One phenylalanine gave this binding site its character: a large aromatic ring on a loop, with charged and polar residues all around it. It belonged to the target, a SpoVG family protein from the Microgenomates group. The binder was an antibody Fv, a paired heavy-chain and light-chain variable domain. Every structure and every verdict on binding here was computed, not measured, so whether any of these designs really binds is unknown.

Target sequence: MEMRDVKIKVFIKDKGNLIANANVSINTVLFSFVTIKGFQIWKSDRFNERLQEQVNITPPTKQTYGRYTPQVFFEDKNKWFELEQMVYDAFNTERQKGNSKPATEEVNIDDIPDNL

Starting binder: VH: EVQLQESGPSLVKPSQTLSLTCSVTGDSITRHAWSWIRKFPGNKLEYMGYIYNERNTNYHPSLKSRISITRDTSKNQHYLQLSSVTTEDTATYYCANGNPGYWGEGTLVTVSA VL: DIVLTQSPATLSVTPGDSVSLSCRASQSDNIPIHWYQQKSHESPRLLIKYVSLRMSGIPSRFSGSGSGTDFTLSINSVETEDFGMYFCQQYEKPPYTFGGGTKLEIK

Predicted complex (target, then binder):
């Protein structure tokens, strides 16, 4: 998977255990770039050995009957780990910009987790 | 940009404790695990361990009785202590973030009488 | 412990040759392999994560492949700056382990 085939935009959250959202655009053979919105980066109580931080990254979910169900599934888990790392790297880059603080980029978020 | 720099003595006598400091700039050490790796003569790499926080450290089993990795968040530094060293601990010591992605420049430590 | 066995120990090649470096893992539980390059007097540099994800700034002549226990780093048309040591690594299960390395040297 080439870097230019994936574009990631991260939105830092300053609230609770959800610490960021990300939109992932993937260049597909059939449809050019397809954007998947609503990847989530969470604080976690478990150390993530792949990312070396207590975080968890999930694809977009939909809440049904009090449960969150993934709306996007990656059949090859090593390909998911590649994308997970790309999302984490983009998150880490964006988080470093906000060390001194920034506000306005928390605009629009996307996502309506409750209806996904 | 994250930068890491090792500091400490280049010569240590057998039975002493090797102490090294890693200074980190460009990110807070509280956001990530930080690790030590060493390269022996003969090009063998060993991942010595990491610290994420004071309750979450992991050490190579062969070093567990002699190693301590600690941090000082106010100085944005983390530290390696390796006790009871022998000439077999002669190596280039690297600090790094995590598993790792970014590496320091490395510091050669020679253990010699 | 997951042991990573790299072969060959040394590859002697002429610039322009294409080469493949092997890494074999002692366990096949879908443990992804990562690849590092280390030139003389430099710190290791991460080339590839998760078998095949080439890191930013790494030339396209480097590629990774493999599955199960057998993984390969390929260098298409070796350039003079590519000579040095190459290590595979796993960090899925502590203790994290490196392979013994392959030295790529000029013939």
């Amino acid at each position: 998977m080439e870097m230019r085939d994936v574009k990631i935009k991260v939105f830092i959250k300053d609230k609770g255990n959800l610490i960021a959202n990300a939109n992932v655009s993937i260049n597909t053979v059939l449809f050019s770039f397809v954007t998947i919105k609503g990847f989530q980066i969470w604080k976690s109580d478990r150390f993530n050995e792949r990312l070396q931080e207590q975080v968890n990254i999930t694809p977009p979910t939909k809440q049904t009957y009090g449960r969150y169900t993934p709306q996007v599934f990656f059949e090859d888990k090593n390909k998911w780990f590649e994308l997970e790392q790309m999302v984490y790297d983009a998150f880490n880059t964006e988080r470093q910009k906000g060390n001194s603080k920034p506000a306005t980029e928390e605009v629009n978020i996307d996502d309506i987790p409750d209806n996904l | 940009e994250v930068q890491l720099q090792e500091s400490g003595p280049s010569l240590v006598k057998p039975s002493q404790t090797l102490s090294l400091t890693c200074s980190v700039t460009g990110d807070s050490i509280t956001r990530h695990a930080w690790s030590w790796i060493r390269k022996f003569p003969g090009n063998k790499l060993e991942y010595m361990g990491y610290i994420y926080n004071e309750r979450n450290t992991n050490y190579h089993p062969s070093l567990k009785s002699r190693i301590s990795i600690t941090r000082d968040t106010s100085k944005n530094q983390h530290y390696l202590q390796l006790s009871s060293v022998t000439t077999e601990d002669t190596a280039t010591y690297y600090c790094a973030n995590g598993n790792p992605g970014y590496w320091g420049e490395g510091t050669l430590v020679t253990v010699s009488a | 412990d997951i042991v990573l066995t790299q072969s060959p120990a040394t590859l002697s090649v002429t610039p322009g040759d294409s080469v493949s470096l092997s890494c074999r893992a002692s366990q096949s539980d879908n443990i992804p392999i990562h690849w590092y390059q280390q030139k003389s007097h430099e710190s290791p540099r991460l080339l590839i994560k998760y078998v095949s994800l080439r890191m930013s700034g790494i030339p396209s002549r480097f590629s990774g492949s493999g599955s199960g226990t057998d993984f390969t780093l390929s260098i298409n048309s070796v350039e003079t700056e590519d000579f040095g040591m190459y290590f595979c690594q796993q960090y899925e299960k502590p203790p994290y382990t490196f392979g013994g390395g392959t030295k790529l040297e000029i013939k």

Antibody residues were numbered sequentially along each chain. The phenylalanine was target F47, and in the starting model heavy-chain A33, Y50 and Y52 all packed against it. Heavy-chain N99 reached the neighboring loop at R50 and Q52. The light chain covered a nearby helix, where its Y50 and L53 lay against target residues including F81, E82 and M86. Each trial below was compared with the current lead, the best design so far.

Trial 1 combined heavy-chain Y52A with light-chain Y96E. Y52 packed on target F47, E53 and Q54 and hydrogen-bonded to the backbone of Q54; Y96 hydrogen-bonded to target E49 and Q52. The pair was predicted to impair binding, so the starting design stayed the current lead. The model placed the variant too uncertainly to read new contacts. One likely problem was charge, since E96 would have put a negative group near target E49.

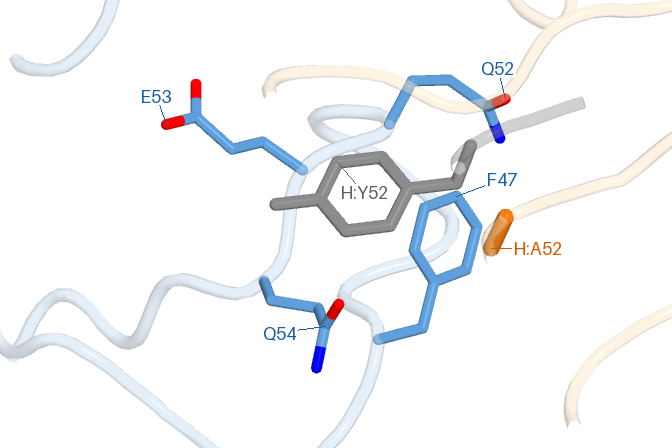
Heavy-chain Y52A near target F47, Q52, E53 and Q54, with the old side chain in gray, the new one in orange and target residues in blue. Here and below, any dashes link polar atoms that lie close in one sampled model; the description keeps to bonds found in a majority of the models.

Trial 2 tested heavy-chain R31T/Y50L. R31 packed on target R95 despite their like charges, and hydrogen-bonded to target N99; Y50 packed on target F47. The substitutions were predicted to destabilize the complex, and the current lead was unchanged. No reliable new contacts could be read. Leucine has no aromatic ring to set against F47, which may have contributed.

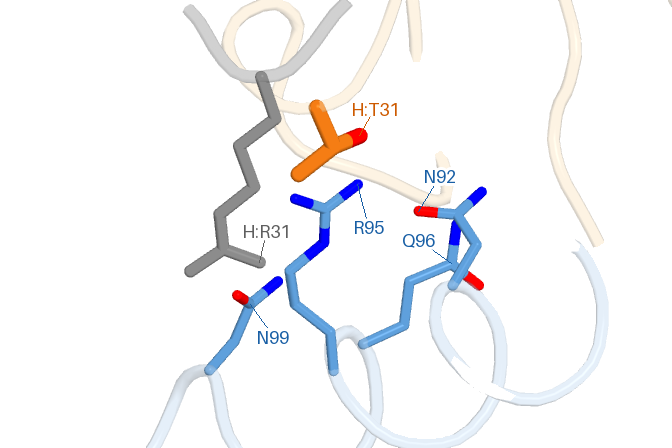
Heavy-chain R31T, laid onto the earlier design's pose, near target N92, R95, Q96 and N99.

Trial 3 paired heavy-chain Y52R with heavy-chain N99R. Y52 had the F47, E53 and Q54 contacts described above, while N99 hydrogen-bonded to the backbone of target R50 and packed on Q52. Binding was predicted to be impaired, and the current lead held. The modelled position of the new arginines could not be trusted. Losing the tyrosine ring beside F47 was a plausible cost.

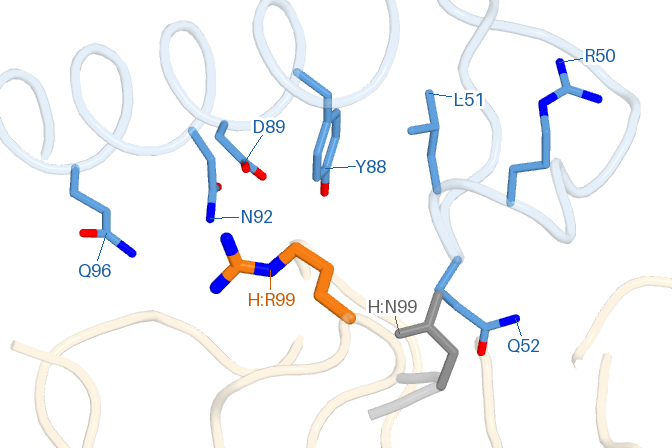
Heavy-chain N99R, laid onto the earlier design's pose, near target R50, L51, Q52, Y88, D89, N92 and Q96.

Trial 4 returned to two of these positions with heavy-chain Y50P/N99D. The old residues were the tyrosine on target F47 and the asparagine bound to R50 and Q52. This pair too was predicted to impair binding and was not carried forward. The pose was again too doubtful to show what replaced the old contacts. Proline, like leucine, offers no aromatic ring to F47.

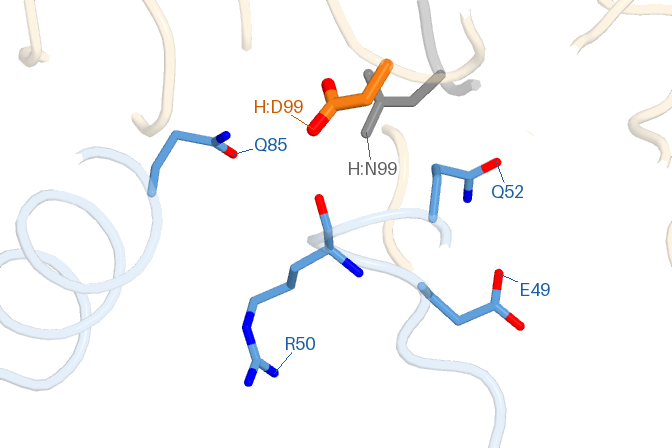
Heavy-chain N99D, laid onto the earlier design's pose, near target E49, R50, Q52 and Q85.

Trial 5 made heavy-chain H32Q and P100Q together. H32 hydrogen-bonded to target Y88, and P100 had no steady contact. The pair was predicted to improve binding and became the current lead. Q32 made only glancing contact with target Q52, E53, Y88 and N92, and Q100 made none that lasted. Light-chain Y91 gained packing on E49, but heavy-chain N99 lost its contacts with R50 and Q52. These contacts did not explain the gain.

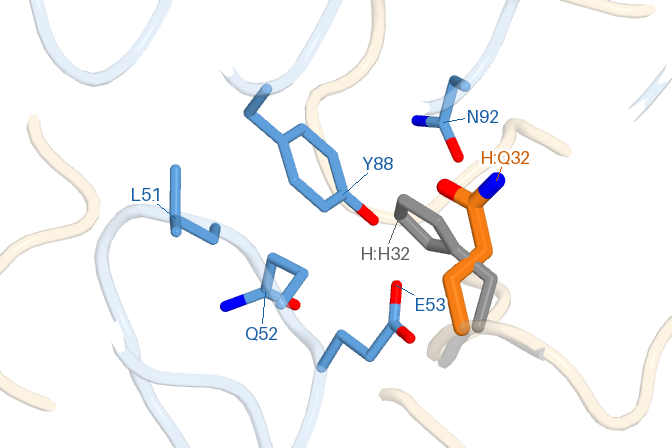
Heavy-chain H32Q near target L51, Q52, E53, Y88 and N92.

Trial 6 moved to the light chain with S52K/L53N. S52 hydrogen-bonded to target K79 and E82; L53 packed on E82, Q85 and M86. The result was a large predicted loss of binding, and the current lead stayed in place. The model did not settle on a dependable arrangement. Lysine at 52 would have brought a second positive charge close to K79, a possible source of repulsion.

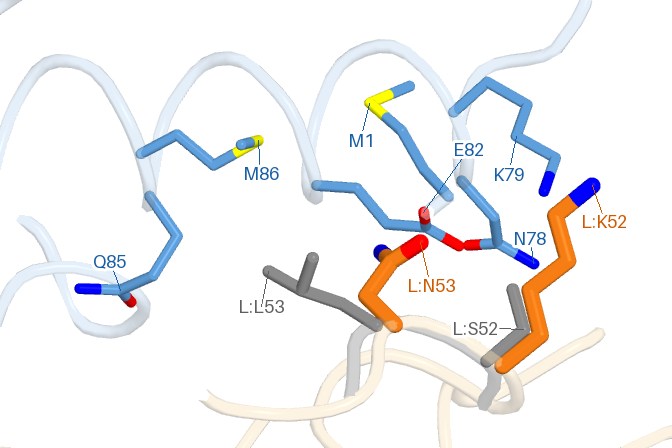
Light-chain S52K and L53N, laid onto the earlier design's pose, near target M1, N78, K79, E82, Q85 and M86.

Trial 7 joined light-chain I31P to light-chain Y96W. I31 had no steady contact, and Y96 hydrogen-bonded to target E49 and Q52. Together they were predicted to stabilize the complex, and both were carried forward. W96 packed on E49, P31 only grazed N78, heavy-chain Y50 gained a hydrogen bond and packing at E49, and light-chain N30 hydrogen-bonded to D76. In exchange, heavy-chain D27 lost Q96 and R31 lost its packing on R95. The larger tryptophan may have helped to fill the space around E49.

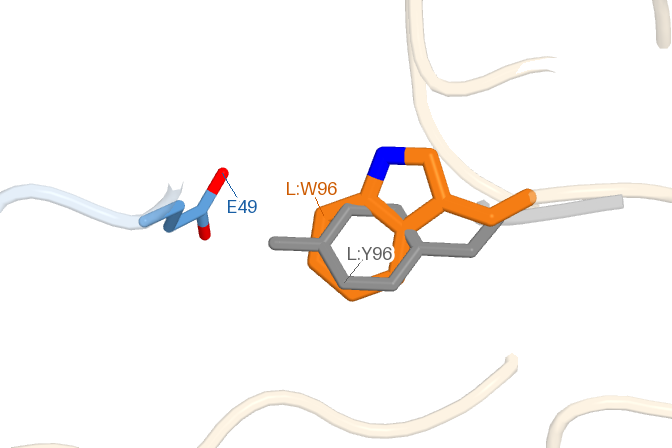
Light-chain Y96W near target E49, with the old binder laid onto the new pose.

Trial 8 combined heavy-chain G98L with light-chain P94L. G98 lightly touched target Q52, and P94 had no steady contact. The pair was predicted to improve binding and became the current lead. L94 now packed on E49, while L98 touched nothing steadily. Heavy-chain R31 packed on R95 again, and Q32 packed on Q52 and hydrogen-bonded to the backbone of L51, though heavy-chain Y50 lost E49. Leucine's longer side chain probably accounts for the new contact at 94.

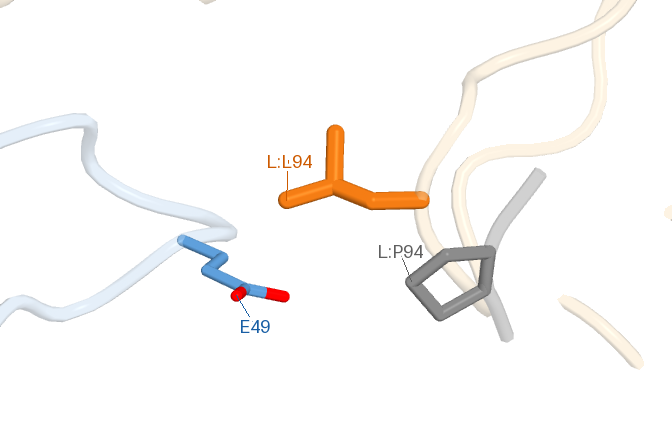
Light-chain P94L near target E49.

Trial 9 tried heavy-chain N99A with light-chain Y91V. By now N99 hydrogen-bonded to the backbone of R50 and to Q85, and packed on L51 and Q52; Y91 hydrogen-bonded to the backbone of E49 and packed on R50. Binding was predicted to be impaired, and the current lead was kept. A99 retained only Q52, V91 held nothing, and heavy-chain Q100 lost a hydrogen bond to D89, while light-chain W96 gained packing on Q52. Alanine's side chain cannot hydrogen-bond, a likely part of the loss.

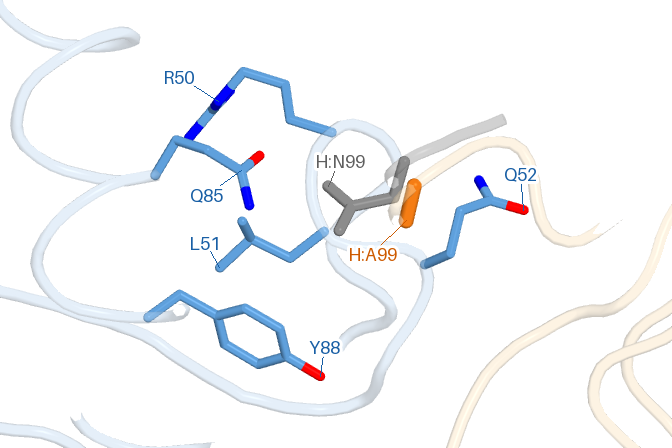
Heavy-chain N99A near target R50, L51, Q52, Q85 and Y88.

Trial 10 set heavy-chain Y52L beside light-chain V51T. Y52 still packed on F47, E53 and Q54 and bonded to the Q54 backbone; V51 packed on target N78. The pair was predicted to destabilize the complex and was dropped. L52 kept F47 and Q54 but lost E53 and the hydrogen bond, and T51 only skimmed N78. Light-chain Y50 gained a hydrogen bond to the R50 backbone, but heavy-chain N56 lost F47 and light-chain N30 lost D76. Leucine lacks tyrosine's polar hydroxyl, which fits the missing bond.

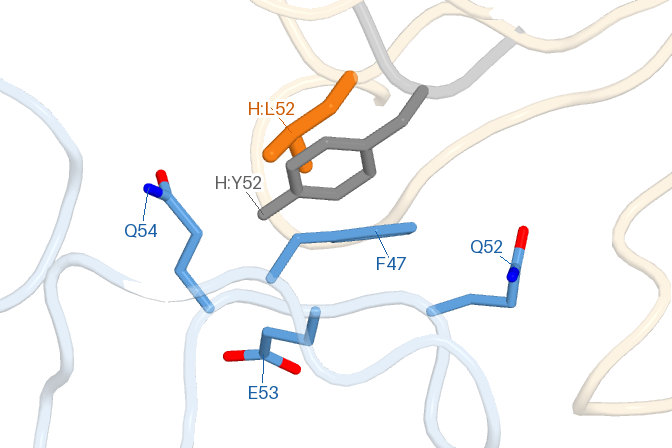
Heavy-chain Y52L near target F47, Q52, E53 and Q54.

Trial 11 examined heavy-chain N56Y/Q100G. N56 packed on target F47, and Q100 hydrogen-bonded to D89. Predicted binding was impaired, so the current lead remained. Y56 in fact gained contacts, packing on F47 and Q54 and hydrogen-bonding to the backbone of D45, and heavy-chain Y50 hydrogen-bonded to E49. G100, however, had no side chain with which to hold D89, a possible reason for the loss.

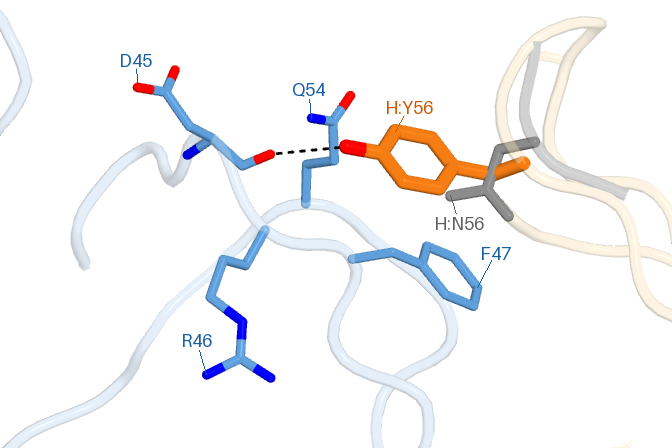
Heavy-chain N56Y near target D45, R46, F47 and Q54.

Trial 12 put heavy-chain Y50L together with light-chain S52E. Y50 packed on F47, and S52 hydrogen-bonded to K79 and E82. The complex was predicted to be strongly destabilized, and neither substitution was kept. The new contacts could not be resolved with any certainty. Glutamate at 52 would have placed like charge near E82, a likely penalty.

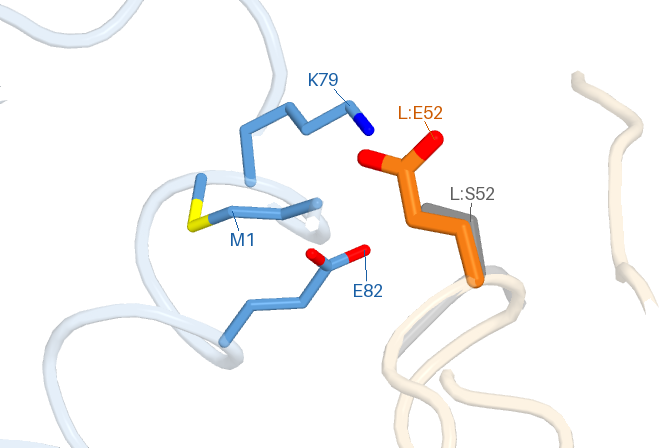
Light-chain S52E, laid onto the earlier design's pose, near target M1, K79 and E82.

Trial 13 paired heavy-chain N56V with light-chain K93E. N56 packed on F47, and K93 had no steady contact. The two were predicted to improve binding and formed the new current lead. V56 still packed on F47, E93 remained without a steady partner, and heavy-chain Y50 regained its packing and hydrogen bond at E49. Valine's nonpolar side chain may suit F47 better than asparagine's polar one, but the trial could not separate the two effects.

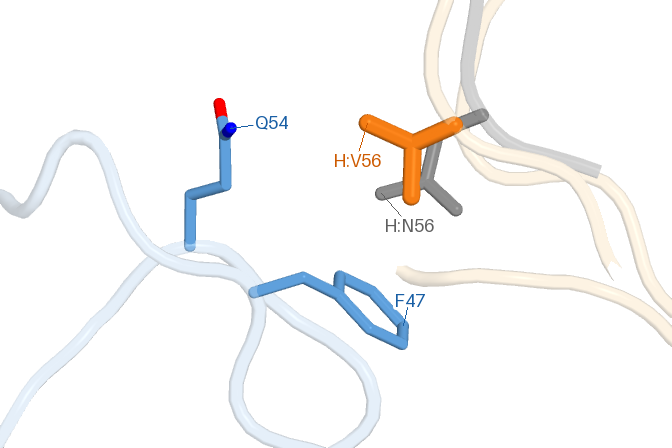
Heavy-chain N56V near target F47 and Q54.

Trial 14 altered heavy-chain R31N and N99Q. R31 packed on R95, while N99 held R50, L51, Q52 and Q85. The pair was predicted to impair binding severely, and the current lead was unchanged. N31 merely brushed Q52 and E53. Q99 kept L51, Q52 and Q85 and added Y88, but lost the R50 backbone. Heavy-chain Q32 lost L51, Q52 and Y88, while light-chain K49 gained packing on Q85. Asparagine is shorter than arginine, which may explain the lost contact with R95.

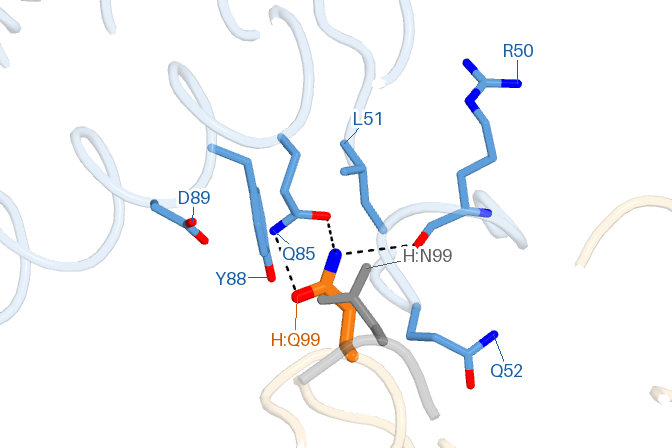
Heavy-chain N99Q near target R50, L51, Q52, Q85, Y88 and D89.

Trial 15 joined heavy-chain W34Y to light-chain Y91G. W34 made no steady contact; Y91 hydrogen-bonded to the E49 backbone and packed on R50. The pair was predicted to stabilize the complex and became the current lead. Neither new residue touched the target steadily, but the backbones of light-chain S52 and L53 each gained a hydrogen bond to E82. Why these distant bonds appeared was not clear from the contacts.

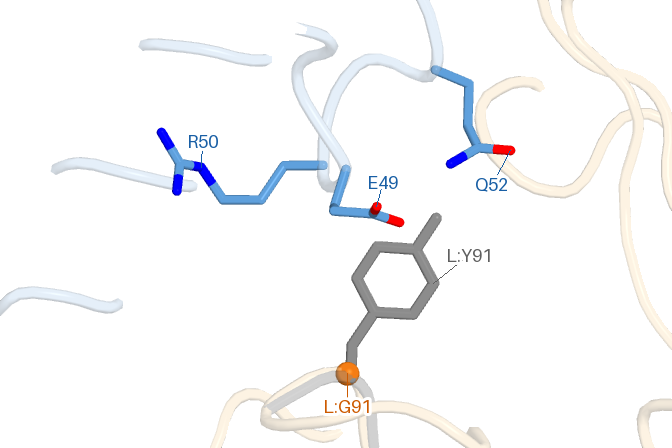
Light-chain Y91G near target E49, R50 and Q52.

Trial 16 tested light-chain P32A/L53I. P32 packed on target F81; L53 packed on E82, Q85 and M86, and its backbone hydrogen-bonded to E82. A large loss of binding was predicted, and the current lead stood. The variant's pose was too unsure to interpret. Alanine is smaller than proline and may have covered F81 less well.

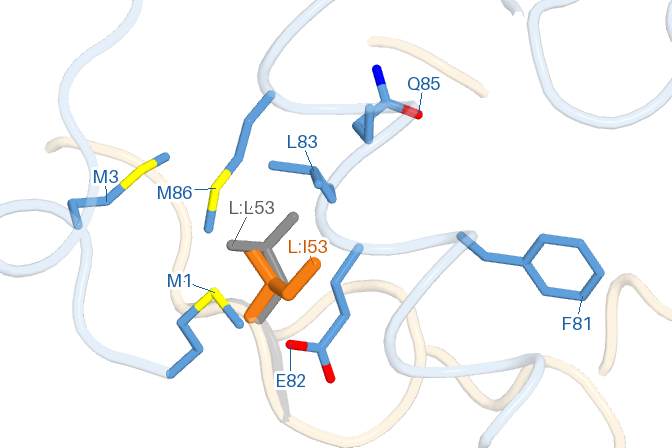
Light-chain L53I, laid onto the earlier design's pose, near target M1, M3, F81, E82, L83, Q85 and M86.

Trial 17 kept light-chain P32A but paired it with L53A. The residues replaced had the same contacts with F81, E82, Q85 and M86 as before. The complex was again predicted to be greatly destabilized, and the substitutions were rejected. No new contacts could be assigned with confidence. Alanine's smaller side chains would have offered less packing surface at both positions.

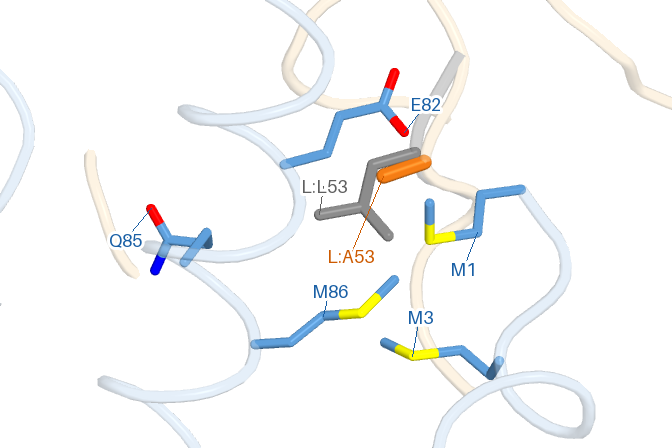
Light-chain L53A, laid onto the earlier design's pose, near target M1, M3, E82, Q85 and M86.

The best design overall was therefore the one from trial 15. It carried heavy-chain H32Q, W34Y, N56V, G98L and P100Q, with light-chain I31P, Y91G, K93E, P94L and Y96W, and was predicted to bind far better than the start.

Final binder: VH: EVQLQESGPSLVKPSQTLSLTCSVTGDSITRQAYSWIRKFPGNKLEYMGYIYNERVTNYHPSLKSRISITRDTSKNQHYLQLSSVTTEDTATYYCANLNQGYWGEGTLVTVSA VL: DIVLTQSPATLSVTPGDSVSLSCRASQSDNPPIHWYQQKSHESPRLLIKYVSLRMSGIPSRFSGSGSGTDFTLSINSVETEDFGMYFCQQGEELPWTFGGGTKLEIK

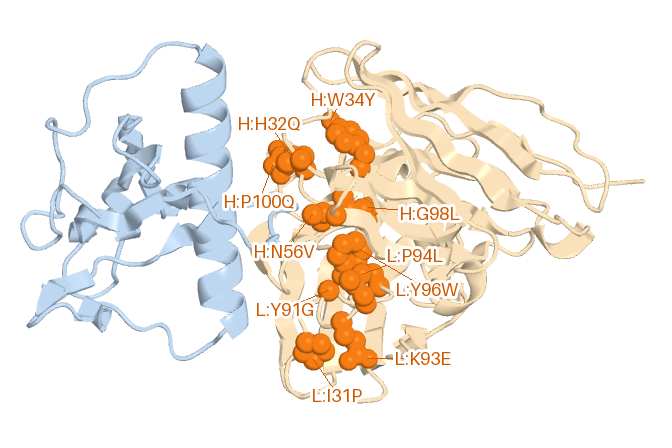
The whole final complex, with the target in pale blue, the binder in pale orange and the side chains that differ from the start as orange spheres.

Taken together, the predictions favored a binder that surrounded F47 with heavy-chain aromatics. Y50 and Y52 appeared to carry that contact, and every replacement tried at either position came in a losing pair. Position 56 was predicted to accept valine beside them. At heavy-chain 99 the predictions favored asparagine, which reached the R50 backbone and Q85; arginine, aspartate, alanine and glutamine all appeared in losing pairs. Heavy-chain R31 was also best left alone, despite sitting near R95.

On the light chain, the predictions favored leucine at 53 against E82, Q85 and M86, and a small, uncharged serine at 52 between K79 and E82, where either charge would meet its like. P32 beside F81 seemed worth keeping, though it was only ever changed together with L53. Near E49, an uncharged aromatic at 96 was favored over glutamate, while Y91 could become glycine in a winning pair even though valine there was part of a losing one. Because every trial changed two residues at once, each of these lessons is a lead to test singly, not a settled rule.